Target, opine dehydrogenase from Synergistales: MIVHCAAVLLNIGRIESTQGDFRFYCDGVTPTVGKLQELMDSERVAVGKAYGMNLERATEWVKKTYPVQGNSMHELLSKNPIYAGHGADAPKQVRHRYITEDVPNLLVPVVSFARAAGVETPIIDSVITLLSSLTDEDYLETGRNFSCLGLQGLGAQEVLNFVNCGERR

Starting binder, a nanobody (VHH): EVQLVESGGGLVQAGGSLRLFCAASGFTVSDYLMAWLRQAPGKRREWVALIFVNGHTKYADSVKDRFTISRDNAKNTVSLQMNSLKPEDTAIYFCARLIPGEEALWGQGTQVTVSS

Folding the sequences together gives this model.
């Protein structure tokens, strides 16, 4: 799931001031943090749809995976008793795998697919930019972009022709 | 558990043909963007052919008009027909499932060796 880094981003001050002494989901995924997660997830789903894929929303994945109810990432994550335990503590520092692995390995590929399909992902773009700047990394260059995935040369116009005419056989 | 298994690789003379197969389990190949990629010794992995959910296909310029990607939904397989093979086609060939925002699923690969 691509949504962990949103919770880190919007809790950076708390992570640093408390050294992660709070519950990442129960305390950290407030209604507004959950909204950022949902906006990112909607962009991911829209990218998948441009390729003809009906990707599962993060909210649906959580409901299938855990015995929880709710209509938002906030409700589903903050009320989940599995996340209330010791293993659900927040990252102790900003340079945590929810950024250093999830941004380059999960978010960057979404942007590569989006650009090739002519789909805008302004929320995901902004998250990558902020976290790249705050950690002094260039995740768009070092992450699993099309060059790293072996998809170099797949051009946006070629994918756009598929999307515009792709429902034909 | 989701899995991809490639087969059909081997040694072939230049100008010959091979057909590679990719068997998928744990998911339906027609629901996803599926690809064949290859990696030659000392080189980066590169895409060879794509098949989109709607059945459209795309090919790298180096293999266009020689290779054909297809899928068999009844057998849940993706195939790569390779004709007019050249020594530069020598590589390990990988089948992949590509999903935005998820780790790519790869097979173990099958070796194709084209002798001059």
């Amino acid at each position: 799931m691509i949504v962990h880094c949103a919770a880190v981003l919007l809790n950076i001050g708390r992570i640093e001031s408390t050294q992660g002494d709070f519950r990442f989901y129960c305390d950290g995924v407030t209604p507004t943090v959950g909204k950022l997660q949902e906006l990112m997830d909607s962009e991911r789903v829209a990218v998948g749809k441009a390729y003809g894929m009906n990707l599962e929303r993060a909210t649906e994945w959580v409901k299938k995976t855990y015995p929880v109810q709710g209509n938002s990432m906030h409700e589903l994550l903050s009320k989940n008793p599995i996340y209330a335990g010791h293993g659900a503590d927040a990252p102790k520092q900003v340079r945590h795998r929810y950024i250093t692995e999830d941004v380059p390995n999960l978010l960057v590929p979404v942007v590569s697919f989006a650009r090739a399909a002519g789909v805008e992902t302004p929320i995901i773009d902004s998250v990558i930019t902020l976290l790249s700047s705050l950690t002094d990394e260039d995740y768009l260059e070092t992450g699993r972009n099309f060059s790293c995935l072996g998809l170099q040369g797949l051009g946006a116009q070629e994918v756009l022709n598929f999307v515009n005419c792709g429902e034909r056989r | 558990e989701v899995q991809l298994v490639e087969s059909g690789g081997g040694l072939v003379q230049a100008g010959g043909s091979l057909r590679l197969f990719c068997a998928a389990s744990g998911f339906t190949v027609s629901d996803y963007l599926m690809a064949w990629l290859r990696q030659a010794p000392g080189k980066r992995r590169e895409w060879v052919a794509l098949i989109f959910v709607n059945g459209h296909t795309k090919y790298a310029d180096s293999v266009k008009d020689r290779f054909t990607i297809s899928r068999d939904n009844a057998k849940n397989t993706v195939s790569l027909q390779m004709n007019s093979l050249k020594p530069e086609d020598t590589a390990i060939y990988f089948c992949a499932r590509l999903i935005p925002g998820e780790e790519a699923l790869w097979g173990q690969g099958t070796q194709v060796t084209v002798s001059s």

Residues are numbered sequentially along each chain, without an antibody numbering scheme. All structures and binding effects described here are predicted rather than measured.

The site combines target helices bearing V47, Y51, F113, E158 and F162 with neighboring loops. In the starting model, the binder's CDR3 covers hydrophobic target residues including V47, M53 and F113, while CDR2 lies against Y51, L154 and F162. Binder framework residue W47 hydrogen-bonds to the backbone of target G150 and Q152. Binder K58 and E103 form salt bridges with target E158 and R144, respectively.

## Step 1: L98F/E103R

Computationally, the binder carrying L98F/E103R binds better than the starting design and becomes the current lead. In CDR3, F98 keeps the leucine's contacts with target F113 and L151 and adds L149, plausibly filling this hydrophobic patch more fully. R103 gives up the salt bridge to target R144 and rests against N105. Neither change is tested alone.

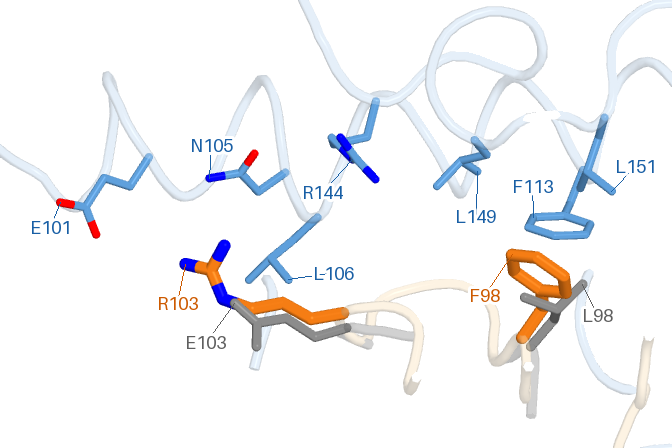
L98F/E103R near target N105, F113, R144, L149 and L151, with old side chains gray, new ones orange and target residues blue. In every panel, a dashed line is a polar contact in that particular model; only those that persist from model to model count as bonds in the text.

## Step 2: P100V/R103S

Next to the current lead, the P100V/R103S variant is predicted to bind far worse and is dropped. V100 retains target V47 and F113, trading M53 for G48, L55 and V110, while S103 hydrogen-bonds to target R144. Binder I99 loses target L55. The new contacts do not explain the decline, but removing proline may loosen CDR3.

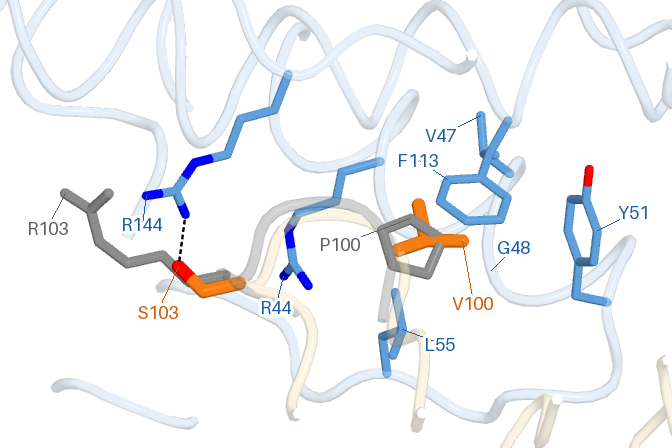
P100V/R103S near target V47, G48, L55, F113 and R144.

## Step 3: N54G/F98D

Modeled here is N54G/F98D, which appears to impair binding severely. No reliable pose emerges. N54, in CDR2, only grazes the target around F162, whereas F98 sits against F113, L149 and L151. The cost of burying an aspartate among those nonpolar residues is a likely cause, though glycine may contribute.

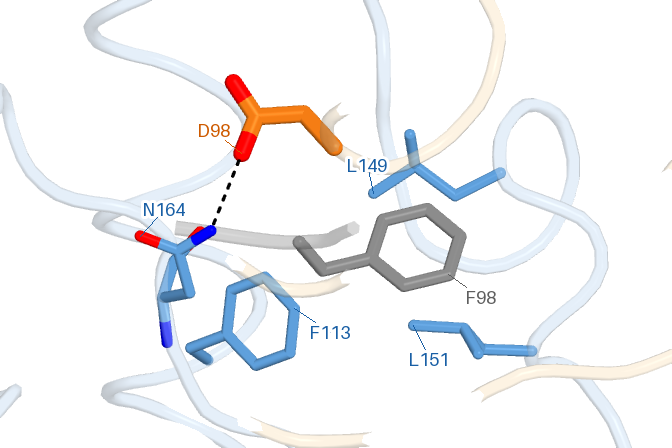
F98D near target F113, L149 and L151.

## Step 4: F52R/V53I

For F52R/V53I, the prediction is much weaker binding, and the variant cannot be placed with confidence. In the current lead, binder F52 meets target Y51, F162 and V163, and binder V53 lies against target G52. Arginine probably suits that aromatic surface poorly, and isoleucine may crowd the glycine.

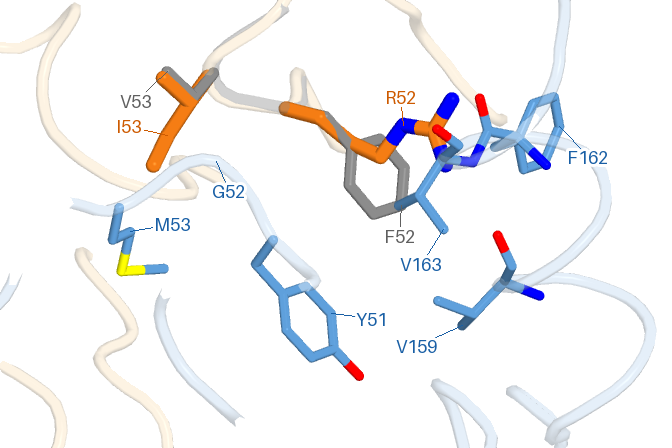
F52R/V53I, laid onto the earlier design's pose, near target Y51, G52, F162 and V163.

## Step 5: L50I/T57Y/G101A

In silico, the affinity of L50I/T57Y/G101A falls far below that of the current lead. The model finds no dependable pose. Binder L50 originally contacts target L154, T57 brushes F162, and G101 lies close to I2, R44, L106 and V110. Even a methyl group might disturb CDR3 at 101, but any of these changes could be responsible.

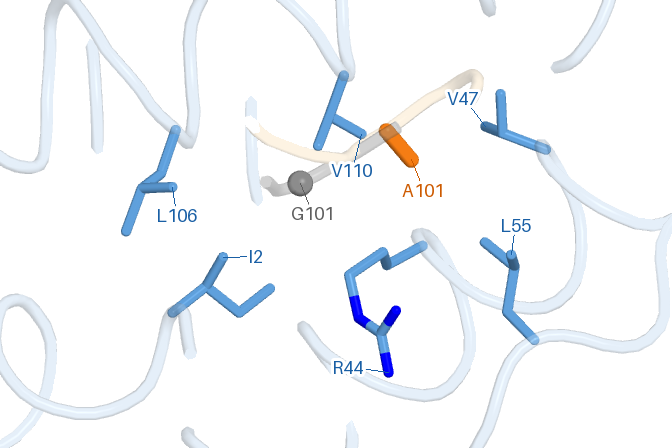
G101A near target I2, R44, L106 and V110.

## Step 6: N54Y/F98M

N54Y/F98M is expected to weaken binding greatly. Y54 makes fuller contact than asparagine, reaching target G52, F162 and G166, but M98 leaves the F113 patch and only skims M53. The pose shifts, breaking the backbone hydrogen bond between binder W47 and target G150. The added CDR2 packing apparently cannot offset these losses.

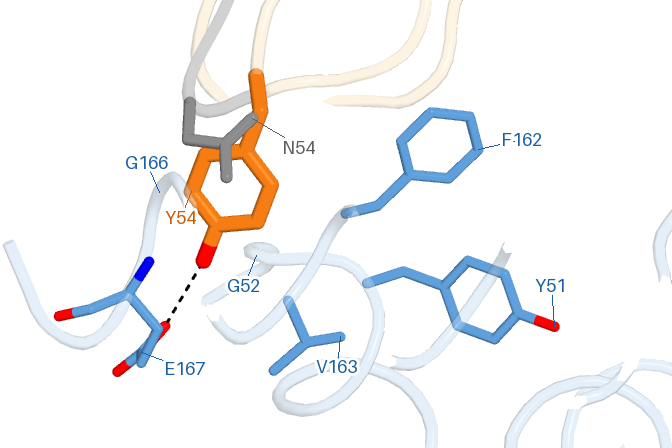
N54Y near target G52, F162 and G166.

## Step 7: Y32K/F98D

The binder carrying Y32K/F98D compares very unfavorably with the current lead in computed binding. It adopts a different pose, with K32 in CDR1 grazing target G52 instead of M53 and D98 holding no consistent contact. This repeat decline with F98D supports the inference that the F113 patch disfavors charge.

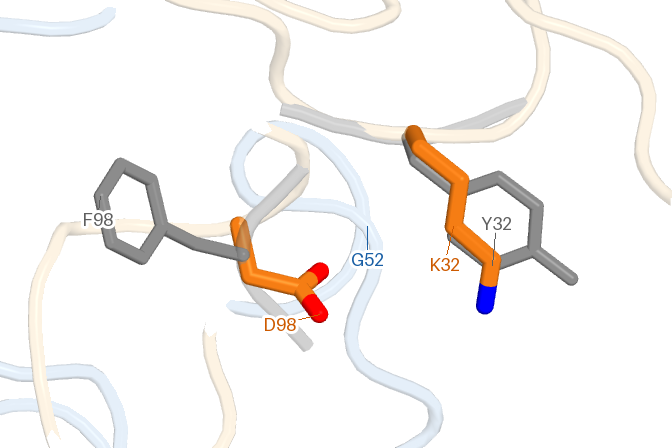
Y32K/F98D, with the old binder laid onto the new pose, and target G52.

## Step 8: I99L/E102S

Relative to the current lead, I99L/E102S binds far worse in the model. Both CDR3 positions keep their partners: 99 still rests on target L55, and 102 still brushes L106. The contacts leave the result unexplained.

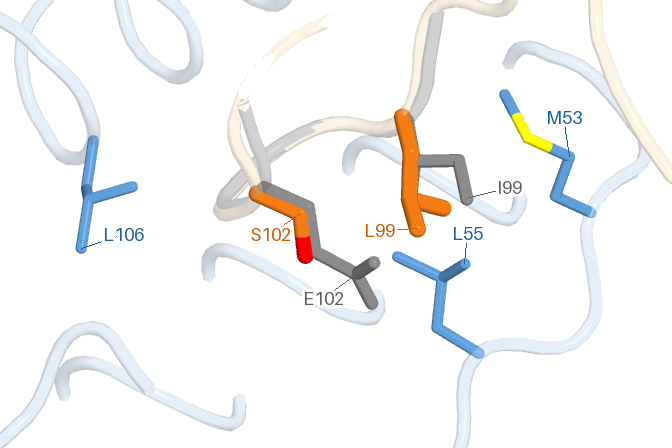
I99L/E102S near target M53, L55 and L106.

## Step 9: Y32N/L50M

The modeled Y32N/L50M pair appears to leave binding about the same and is not adopted. N32 loses the tyrosine's light touch on target M53, while M50 preserves the contact with target L154. This suggests that position 32 contributes little and that a flexible hydrophobic side chain can serve at 50.

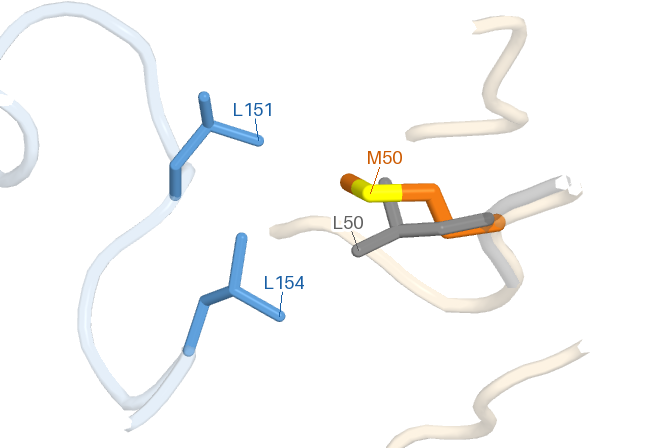
L50M near target L151 and L154.

## Step 10: H56N/R103S

For H56N/R103S, predicted binding improves, and the variant becomes the current lead. N56, in CDR2, retains the histidine's hydrogen bond to the target F162 backbone and now leans on F162 instead of C165. S103 leaves target N105 and grazes L106, while binder W47 gains packing against target G150. Because R103S also occurs in step 2, P100V becomes the likelier cause of that decline.

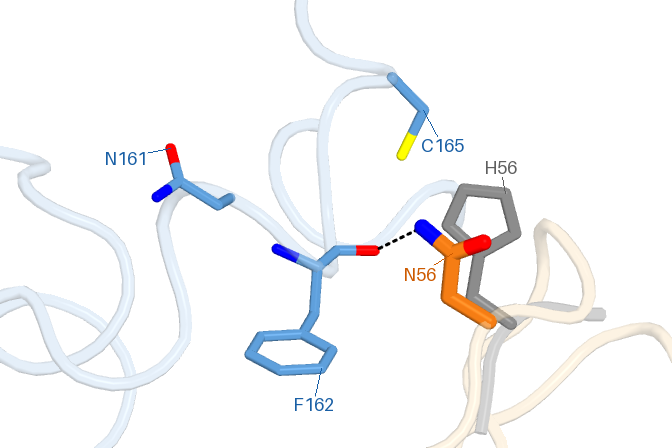
H56N near target N161, F162 and C165.

## Step 11: F52Y/P100I

The computed affinity of F52Y/P100I declines sharply from that of the current lead. Y52 keeps target Y51, F162 and V163 but loses V159. I100 spreads onto target G48, Y51, L55 and V110 while leaving M53. As with valine at 100, binder I99 loses target L55, suggesting that proline positions the loop. The tyrosine hydroxyl may also carry a cost.

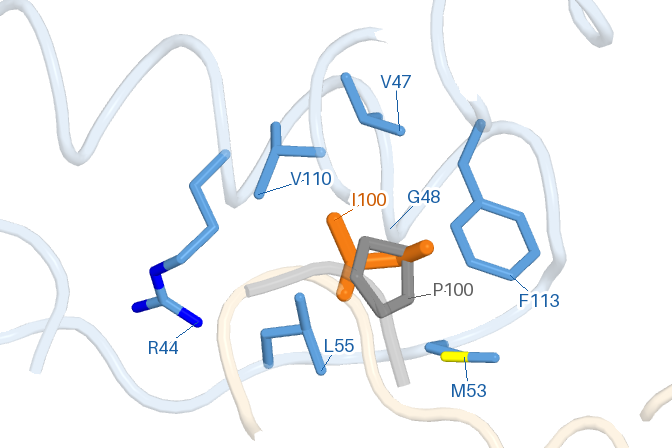
P100I near target V47, G48, M53, L55, V110 and F113.

## Step 12: F98L/E102R

F98L/E102R is predicted to reduce binding substantially. Restoring leucine at 98 forfeits target L149, while R102 merely brushes target L106, as glutamate does. Binder R45 also loses its backbone hydrogen bond to target Q152. The result fits a preference for phenylalanine at 98, although both variants replacing E102 also fare badly.

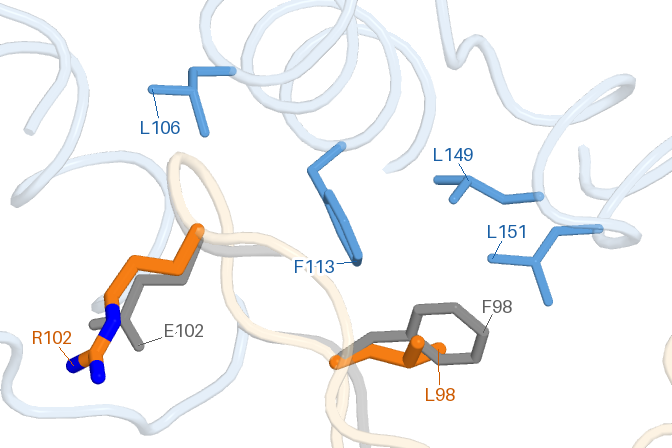
F98L/E102R near target L106, F113, L149 and L151.

## Step 13: L33W/F98V

Computationally, the binder carrying L33W/F98V binds far less well than the current lead. Its placement is uncertain. Tryptophan may be too bulky where CDR1's L33 meets target Y51, and valine is probably too short to span target F113, L149 and L151.

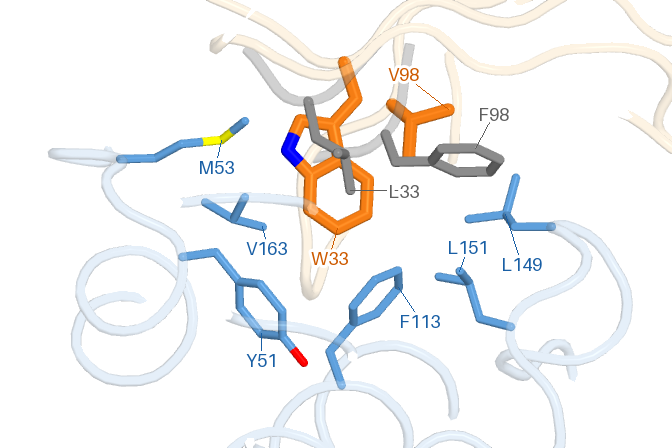
L33W/F98V near target Y51, F113, L149 and L151.

## Step 14: G101Q/S103R

Next to the current lead, G101Q/S103R shows much poorer predicted binding. Q101 presses against target R44, which glycine only approaches. R103 lies against target R144, bringing like charges together. Yet arginine at 103 is part of the gain in step 1, where it meets target N105, so any penalty probably depends on its placement or on the change at 101.

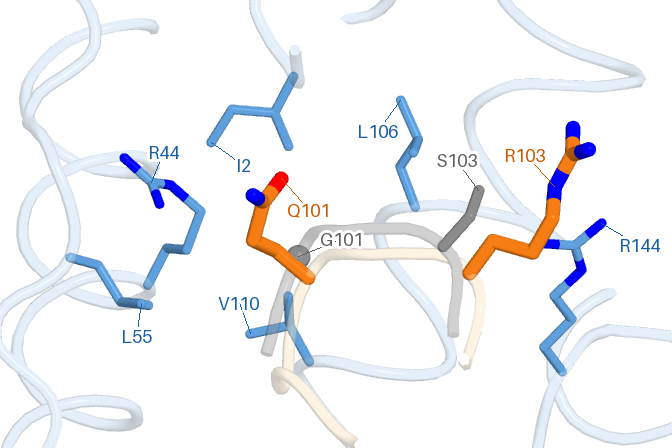
G101Q/S103R near target R44, L106 and R144.

## Step 15: L50Y/G101N

As modeled, L50Y/G101N appears to impair binding heavily. No credible pose is obtained. Tyrosine may overfill the space beside target L154 that accommodates leucine or methionine. Asparagine adds bulk near target R44, L106 and V110, where the earlier replacements of binder G101 also accompany large declines.

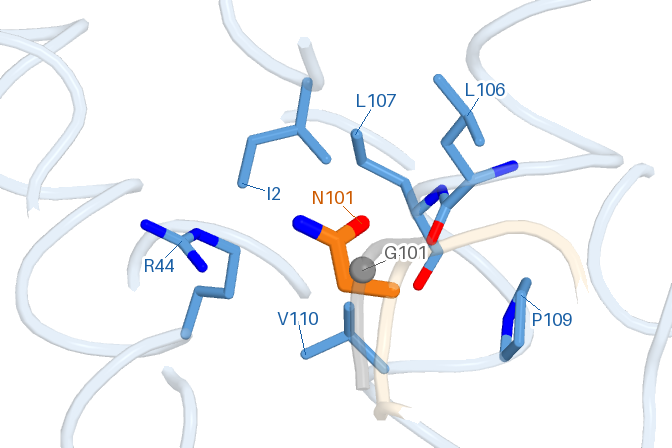
G101N, laid onto the earlier design's pose, near target I2, R44, L106 and V110.

## Step 16: D31V/T57L/K58L

For D31V/T57L/K58L, the prediction is stronger binding, making this the current lead. V31 grazes target M53 much as aspartate does, and L57 loses threonine's faint contact with F162. L58 rests on target E158, whereas lysine in the preceding lead meets L154 and F162. Binder framework R44 gains a hydrogen bond to the target S147 backbone. The contacts offer no clear explanation, and no single change can be credited.

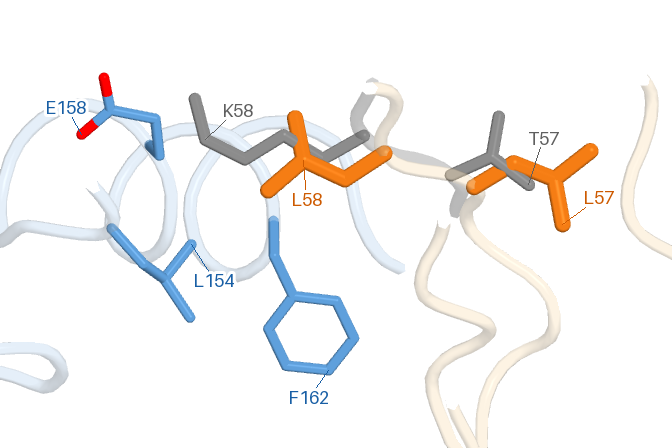
T57L/K58L near target L154, E158 and F162.

## Step 17: F52L/N54F/G101R

In silico, the affinity of F52L/N54F/G101R drops far below that of the current lead, with no trustworthy pose. L52 removes the aromatic ring that meets target Y51 and F162, and F54 adds bulk near target G166 and R168. R101 introduces a long, positive side chain near target R44. Each is a plausible liability.

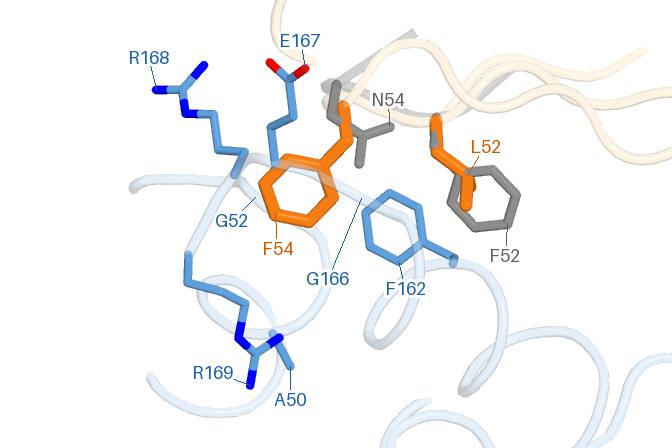
F52L/N54F, laid onto the earlier design's pose, near target G52, F162, G166 and R168.

## Final design and target preferences

The best design comes from step 16 and carries D31V/H56N/T57L/K58L/L98F/E103S. Its interface is modeled with confidence, and its predicted binding is far better than that of the starting design.

Final sequence: EVQLVESGGGLVQAGGSLRLFCAASGFTVSVYLMAWLRQAPGKRREWVALIFVNGNLLYADSVKDRFTISRDNAKNTVSLQMNSLKPEDTAIYFCARFIPGESALWGQGTQVTVSS

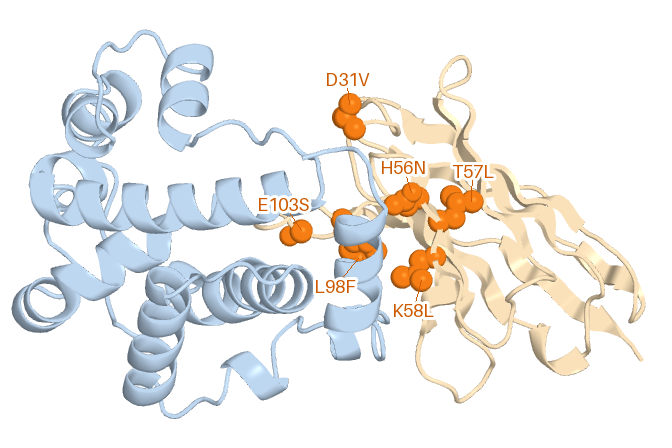
The final complex, with the target pale blue, the binder pale orange and side chains that differ from the start as orange spheres.

Because every step combines changes, preferences at individual positions remain inferences. The predictions favor a hydrophobic CDR3, with phenylalanine at 98 against target F113, L149 and L151, isoleucine at 99 against L55, proline at 100 against V47, M53 and F113, and glycine at 101.

In CDR2, they favor phenylalanine at 52 against target Y51 and F162, leucine or methionine at 50 against L154, and asparagine at 56 bonding to the F162 backbone. Binder framework residues R44, R45 and W47 supply hydrogen bonds to target S147, G150 and Q152. The starting salt bridges appear dispensable, with leucine accepted at binder position 58 and serine at 103.

The predictions argue against charge at binder positions 52 and 98, smaller side chains at 98, an aromatic ring at 50, and replacing P100, G101 or E102.